The target, a transposase IS200-like domain-containing protein from Gammaproteobacteria: MTNIRRYPANNQPIFITAVCYRRKPILAGASEKELLLSVMREVKANITFRMLAYAVLDDHFHWLILPEPDNDFSGIVQSVKLRFTHRWKREHNANQPVTLWQRRFWDHLIRDTDDLHRHMDYIHYNPVKHRLVSDPAAYPWSSFLAHQAKGRYPKGWGVQQAPDSIKALNFE

The starting nanobody: QLQLVESGGGLVQAGGSLRLSCTASGSAIDMGWFRQGPGKEREFVAYIFIEYGITYYADSVKGRFTISRDNAKNTLYLQMNSLKSEDTAVYYCAARPLIGTGKKVWGKGTRVTVSS

Computed backbone of the complex, before any changes:
């Protein structure tokens, strides 16, 4: 029995940064971070794409996603922003129009495997970079623990210092 | 500690096909192929991030070369079709171990010669 799988050239991952309006820390509370993650799951249930890595910070989030060919990843980001704003308004009894997000988001097409690892590492180290935790493993609102469980990150990764691959990088 | 063994190199006529193999002694996060032609620097050929099946191909080989993998044997293949003289090189397998320091390990290489 043969188990050979072919991998023709196809789609490429997209790195995304979405920022809160005027960098207000509207995601600082655990409930707001959990709300955003819940919205992300709802959108993922309705639009096919793969979430390779994520982190939800106090005033922005990062994604690394693999959309289906021909999918509009801008529509995915817009759906998350709109659904989050709708549910946020209900929870805060806000009846007036509100702007929670910067209109534009930043995206970067991942060009090779080193670029993929660099952006993934940036995402997972981001909560330490922002001084929200001292150990990436202590941050609940990222994909770090799932990747560590699969062997991606050795014990102690990102605890003593920034990894060399991302030391001087700023994607936000 | 991860070891990579390439095979399948040889002499082939232009327009012909060849399949390279690389067997890993253990699990890898990613694997792929680089090559070094006469008097040239080592260059990227094709690479895969294994868990998600995300692939990258150098522009010079897109449409002609295809990665495939035997999951049961930890073996990566490079199917090379429509070979050209400029594909003549030593082909190296590279991989990043699943557990370890995150540095790439390299095979010893296998020579491919494409004759006109």

The site combined a stretch near the target's N-terminus with neighbouring strands, helices and loops. Binder Tyr57, Ile67 and Arg69 hydrogen-bonded to the target backbone at Arg5 or Tyr7, while binder Tyr52 and Ile54 rested on target Leu52. Along the target helix bearing Thr113, Asp114, Leu116, His117 and Met120, the binder's Tyr47 and Phe49 supplied packing, and its Asp30, Arg96 and Lys104 supplied polar contacts. Binder Glu51, Leu98 and Ile29 met target Lys150, Gly151 and Arg152, respectively.

Residues are numbered sequentially along each chain, not by an antibody scheme. Every structure and outcome here was computed, and none was measured. Each step was compared with the parent, meaning the best design up to that point.

Step 1 combined D30F, I48Y and L98S, and the predicted interaction with the target suffered. In the parent, Asp30 hydrogen-bonded to target His117, Ile48 lay against target Tyr7, and Leu98 against target Gly151. The variant could not be placed reliably, so its contacts were unknown. A phenylalanine side chain cannot make aspartate's hydrogen bond, but any of the substitutions could have been responsible.

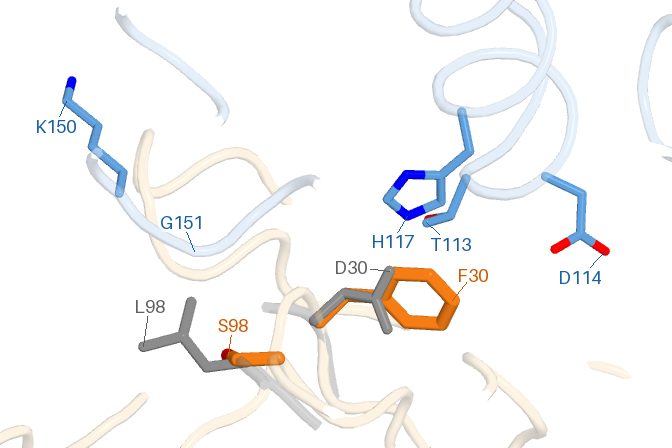
D30F and L98S laid onto the parent's pose near target His117 and Gly151, with old side chains gray, new ones orange and target residues blue. Only one of the repeated predictions is pictured each time, with dashes for its possible hydrogen bonds; the description keeps to bonds found in a majority of the models.

Step 2 made Y56Q, and its computed effect on binding was negative. Binder Tyr56 had lain across the target loop of Ile110, Arg111 and Asp112. No dependable arrangement emerged with glutamine, which can hydrogen-bond but probably offered too little flat surface to replace the ring.

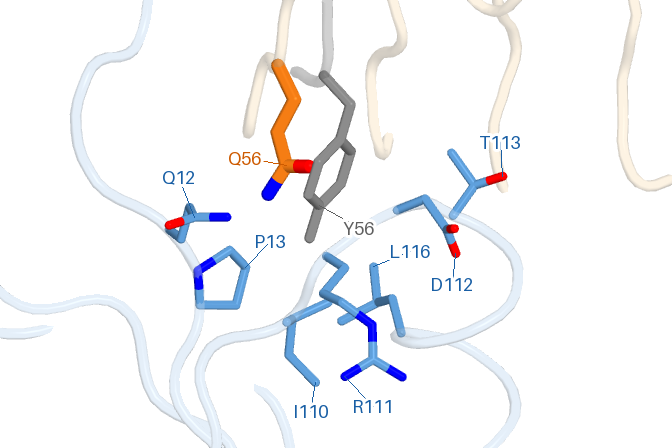
Y56Q beside target Ile110, Arg111 and Asp112.

Step 3 introduced F49W, T55I and L98P, which made the modelled interaction weaker than the parent's. Binder Phe49 had sat on target Leu116, His117 and Met120, and binder Thr55 had touched target Tyr7 and hydrogen-bonded to the Pro8 backbone. Tryptophan needs more room, isoleucine lacks a hydroxyl, and proline restricts a loop, but the variant's uncertain placement left these possibilities unresolved.

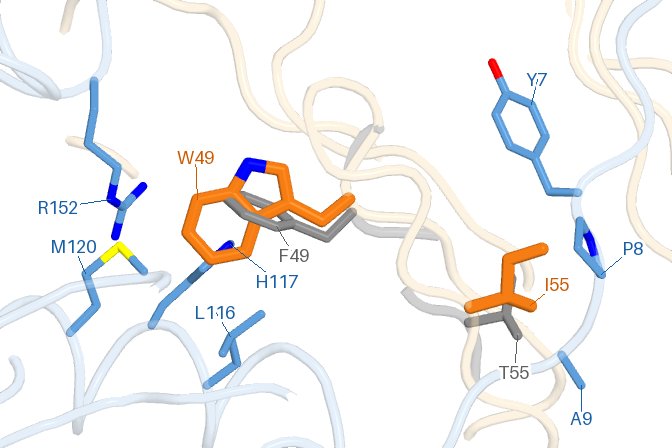
F49W and T55I with target Tyr7, Pro8, Leu116, His117 and Met120.

In step 4, the binding prediction for Y47L was a loss. Binder Tyr47 had leaned on target Thr113, and the leucine variant found no clear position. Since leucine is also hydrophobic, the result suggested that tyrosine's reach or shape mattered here.

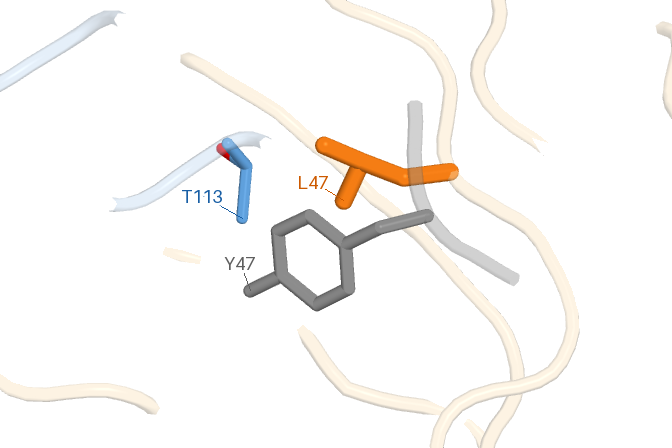
Y47L next to target Thr113.

Step 5 brought together F49W, E51D and T55I, and the expectation was that they weakened binding. Binder Glu51 had formed a salt bridge with target Lys150, and aspartate carries the same charge on a shorter arm. The new contacts could not be established, however, and the shortening could not be separated from the substitutions shared with step 3.

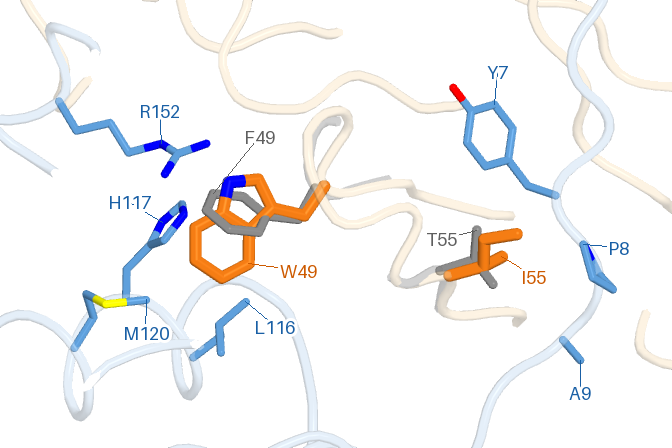
F49W and T55I near target Leu116, His117, Met120 and Tyr7.

Step 6 produced the I29L, D30N and L98V variant, which was dropped as a poorer predicted binder. The original residues had met target Arg152, Thr113 and His117, and Gly151, respectively. These substitutions look conservative, yet together they altered branching, removed a charge and shortened a side chain. Without a trustworthy model of the complex, none could be singled out.

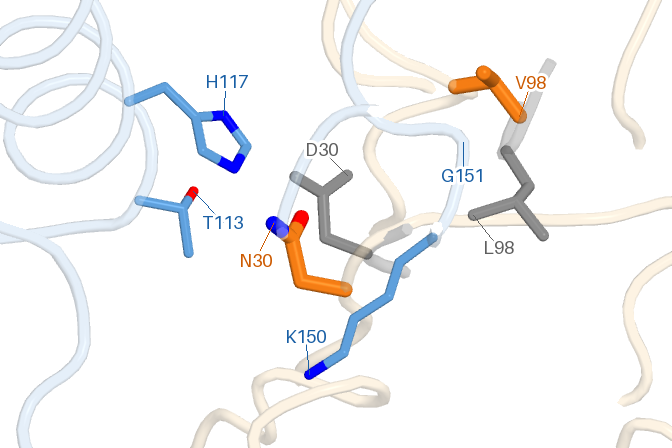
L98V and D30N with target Thr113, His117, Lys150 and Gly151.

Step 7 combined I48Y, E51S and Y52E, and the modelled interaction suffered. Serine could not keep binder Glu51's salt bridge to target Lys150, and glutamate put a charge where binder Tyr52 had covered target Arg50 and Leu52. Both were plausible costs, as was extra bulk beside target Tyr7, but the variant's geometry remained unsettled.

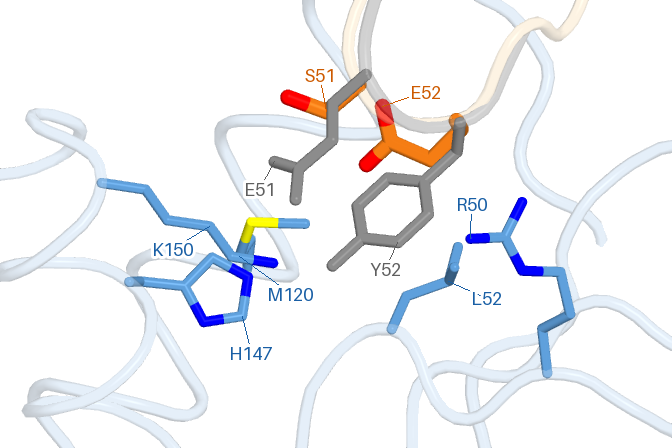
Y52E and E51S laid onto the parent's pose, near target Arg50, Leu52 and Lys150.

Step 8 made D30H alone, with a negative effect on predicted binding. Binder Asp30 had touched target Thr113 and hydrogen-bonded to His117, whereas histidine's contacts could not be determined. Together with the phenylalanine and asparagine variants, this suggested that a small, negatively charged side chain suited the spot.

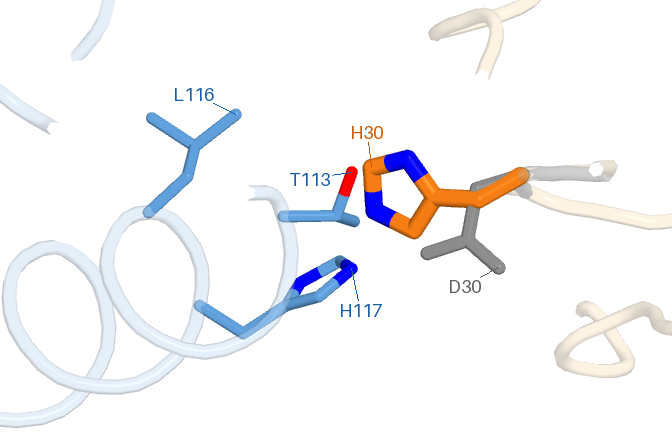
D30H laid onto the parent's pose beside target Thr113, Leu116 and His117.

Step 9 introduced A28V, T55I and L98I, which made the computed interaction weaker than that of the parent, still the starting design. Binder Ala28 had no regular partner on the target, while Thr55 and Leu98 had lain by target Tyr7 and Gly151. The variant had no well-defined placement, so contacts could not explain the decline.

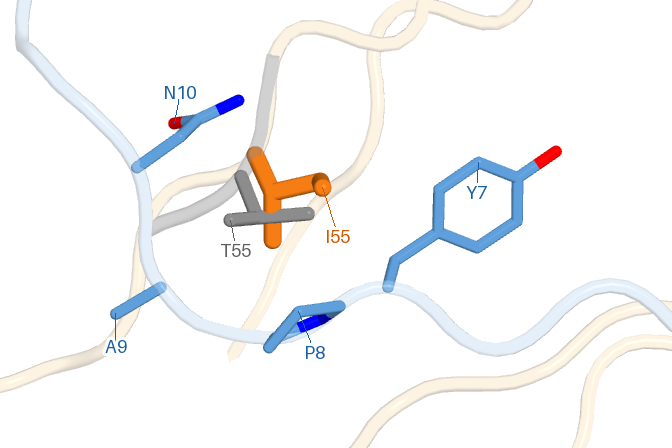
T55I alongside target Tyr7, Pro8, Ala9 and Asn10.

In step 10, the binding prediction for A28V, T55I and L98Y was a large gain. Where binder Leu98 had reached only target Gly151, Tyr98 spread over Arg152, Tyr153 and Pro154. Binder Val28 made no lasting contact, and Ile55 stayed on target Tyr7 without threonine's hydrogen bond. Elsewhere, binder Glu51 gave up its packing against target Lys150 but added a salt bridge to Arg152. Binder Tyr56 also gained a hydrogen bond to the backbone of target Ile110, and binder Ile99 reached target Met120.

This variant differed from that of step 9 only at position 98, so tyrosine made the difference in this background. A broad ring probably suited the target loop, because arginine, tyrosine and proline all offer faces to lie against. Whether A28V or T55I helped remained unknown, but all three substitutions were carried forward in the new parent.

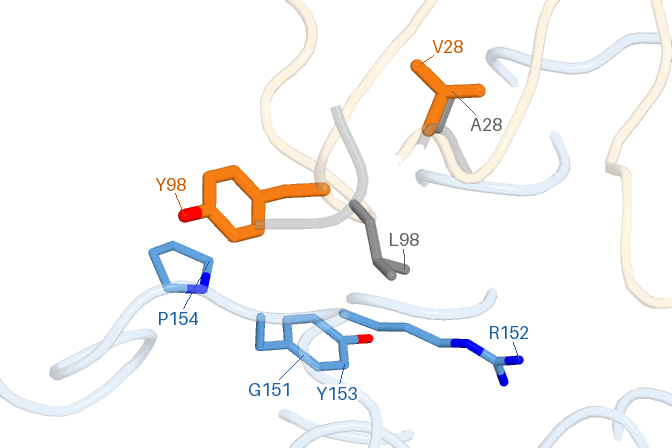
L98Y and A28V, with the old binder laid onto the new pose, near target Gly151, Arg152, Tyr153 and Pro154.

Step 11 made F49V, G53E and Y98M, which were expected to weaken binding greatly. Binder Val49 kept target Leu116 but lost His117 and Met120, and binder Met98 only grazed target Lys150 and Gly151. Next to it, Ile99 lost packing and its backbone hydrogen bond with target Arg152. Binder Glu53 did gain a salt bridge to target Arg5 and hydrogen bonds to Tyr7 and Asn10, but these attractive polar contacts apparently could not offset the losses.

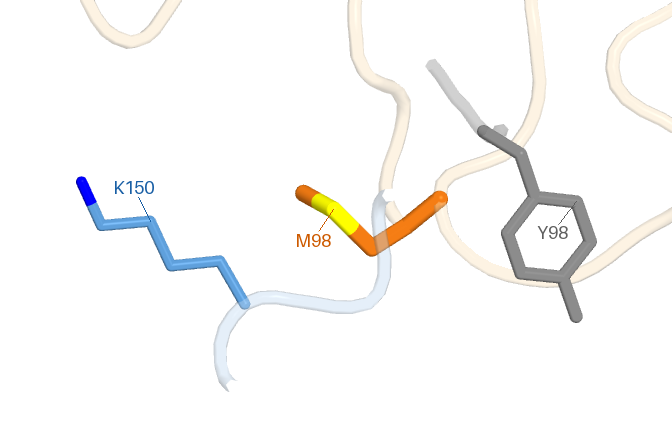
Y98M near target Lys150, with the old binder laid onto the new pose.

Step 12 gave the Y98R variant, which was dropped because it was predicted to bind far worse. The parent's ring had covered target Arg152, Tyr153 and Pro154, and no convincing complex was obtained with arginine. Loss of aromatic packing was a likely cause, perhaps compounded by a positive charge near target Lys150 and Arg152.

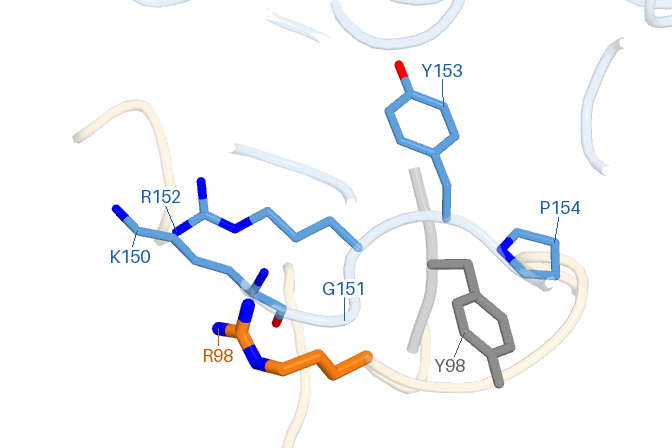
Y98R laid onto the parent's pose beside target Lys150 through Pro154.

Step 13 combined F49V, I55L and Y98P, and the predicted interaction suffered badly. Binder Val49 contacted target Thr113 and Leu116 but no longer His117 or Met120, and binder Pro98 merely brushed target Gly151 and Arg152. Binder Leu55 extended its contacts from target Tyr7 to Pro8 and Asn10. As in step 11, added contact near the target's N-terminus did not seem to compensate for removing both aromatic rings.

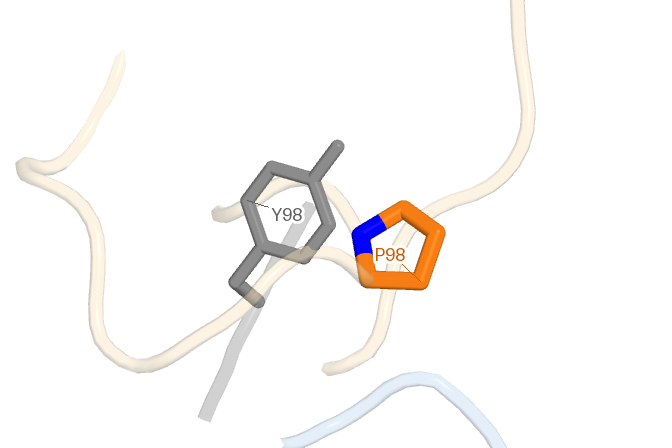
Y98P, with the old binder laid onto the new pose and no target residue close enough to draw.

Step 14 made Y52Q, and the effect on modelled binding was strongly negative. Binder Tyr52 had rested on target Arg50 and Leu52, with a backbone hydrogen bond to Arg50. Glutamine could in principle keep a backbone bond, so the missing ring was the likelier problem, although the variant's position was too doubtful to confirm this.

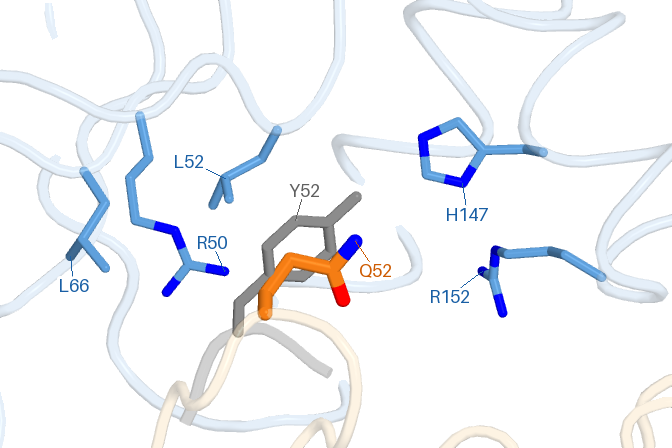
Y52Q among target Arg50, Leu52, Leu66 and His147.

Step 15 introduced E51D, Y98L and I99G, making the predicted interaction much weaker than the parent's. Binder Asp51 kept the salt bridge to target Arg152 but not to Lys150, and binder Leu98 fell back to target Gly151. Binder Ile99 had nestled against target Met120, His147, Arg152 and Tyr153, whereas glycine offered only a backbone hydrogen bond to Gly151. The salt bridge from binder Arg96 to target Asp114 also disappeared. Each substitution reduced contact, so the cost may have been shared.

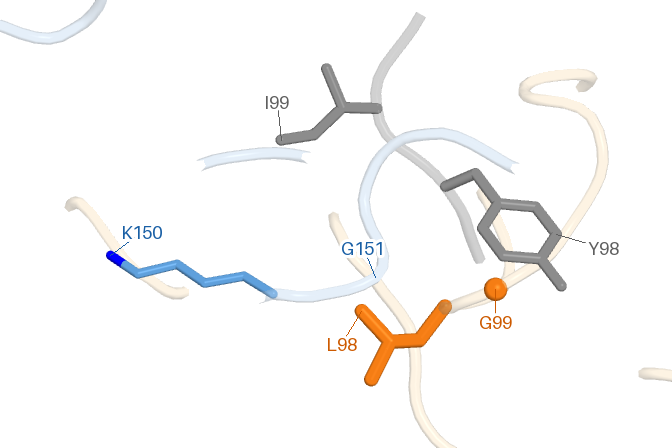
I99G and Y98L near target Lys150 and Gly151, with the old binder laid onto the new pose.

In step 16, the binding prediction for F49S was a large loss. Phenylalanine had spanned target Leu116, His117 and Met120, while serine scarcely reached Thr113 and Leu116. Binder Tyr52 picked up contacts with target Met120 and His147, but binder Asp30 and Tyr56 lost their hydrogen bonds to target His117 and Ile110. This single substitution isolated position 49, suggesting that its ring both covered the helix and held nearby contacts in register.

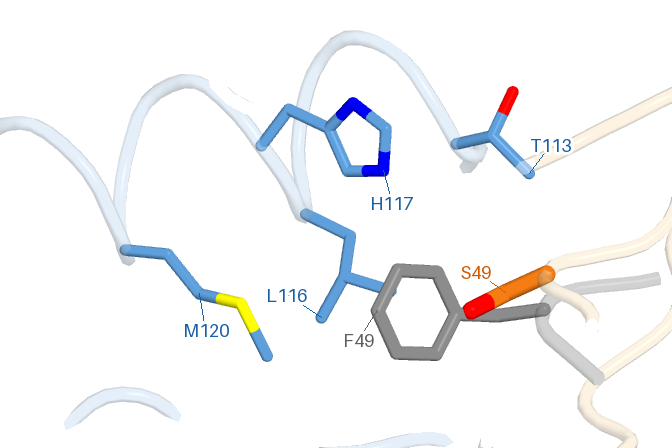
F49S facing target Thr113, Leu116, His117 and Met120.

Step 17 made F49Y, Y52W and Y98D, and the expectation was weaker binding. Binder Tyr49 hydrogen-bonded to target His117, while binder Asp30 lost its own bond to that residue. Binder Trp52 left target Arg50, kept Leu52 and reached Met120, His147 and Arg152. Binder Asp98 made only a backbone hydrogen bond with target Gly151, and binder Arg96 lost its salt bridge and approached the like charge of target Arg152. The decline was smaller than in the other steps that removed Tyr98, possibly because tryptophan recovered some packing, though no variant tested that alone.

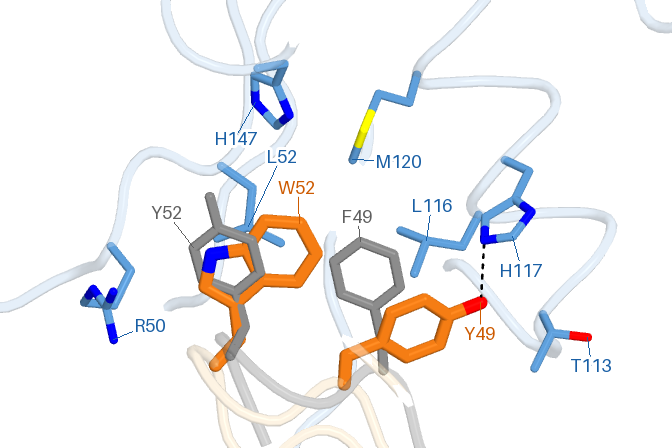
Y52W and F49Y with target Arg50, Leu52, His117, Met120 and His147.

Step 18 gave the P97K variant, which was kept as the new parent because it was predicted to bind better. Proline and lysine alike only skimmed target Gly151, so direct contacts did not explain the gain. Elsewhere, binder Ile55 gained a backbone hydrogen bond to target Asn10 and binder Thr101 met target Pro154, while binder Ile99 left target His147 and binder Gly100 lost its hydrogen bond to target His117. Removing proline's constraint may have let the loop settle differently.

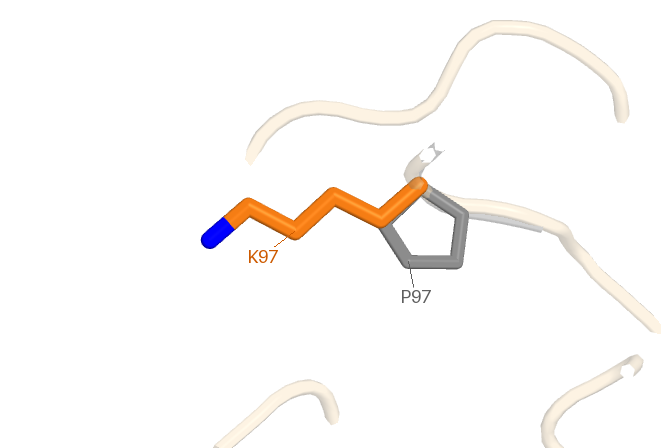
P97K, with no target residue close enough to draw.

The best design overall carried A28V, T55I, P97K and L98Y. It was predicted to bind far better than the start, although confidence in its modelled interface was only moderate.

Its sequence: QLQLVESGGGLVQAGGSLRLSCTASGSVIDMGWFRQGPGKEREFVAYIFIEYGIIYYADSVKGRFTISRDNAKNTLYLQMNSLKSEDTAVYYCAARKYIGTGKKVWGKGTRVTVSS

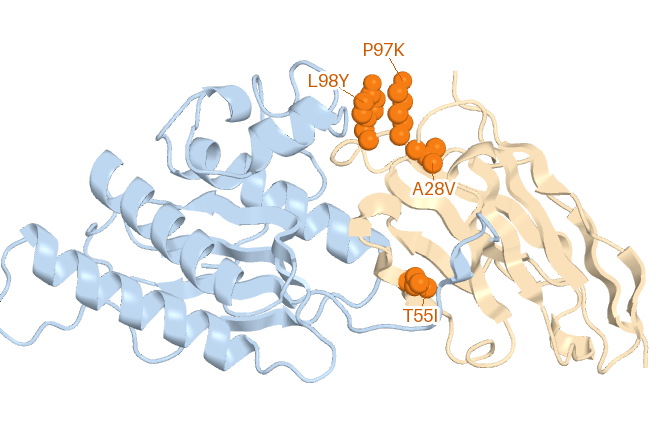
The whole final complex, with the target pale blue, the binder pale orange and the side chains that differ from the start as orange spheres.

For this target, the predictions favored aromatic side chains at several separate patches. The clearest cases were binder Tyr98 on the target loop from Arg152 to Pro154, binder Phe49 by target Leu116, and binder Tyr52 on target Arg50 and Leu52. Single substitutions also supported keeping the binder's Tyr47 and Tyr56 around target Ile110 to Thr113, and its small, acidic Asp30 beside target His117. Lysine was preferred to proline at binder position 97, perhaps for backbone freedom.

The favored design also retained a hydrophobic Ile99 against target Met120, an acidic Glu51 by target Lys150 and Arg152, basic Arg96 and Lys104 at target Asp114, and backbone pairing along target Arg5 and Tyr7, though none of these was tested alone. The predictions argued against trading the interface rings for small, polar or aliphatic side chains, against arginine at binder position 98, and against relying on new contacts elsewhere to repay lost aromatic packing.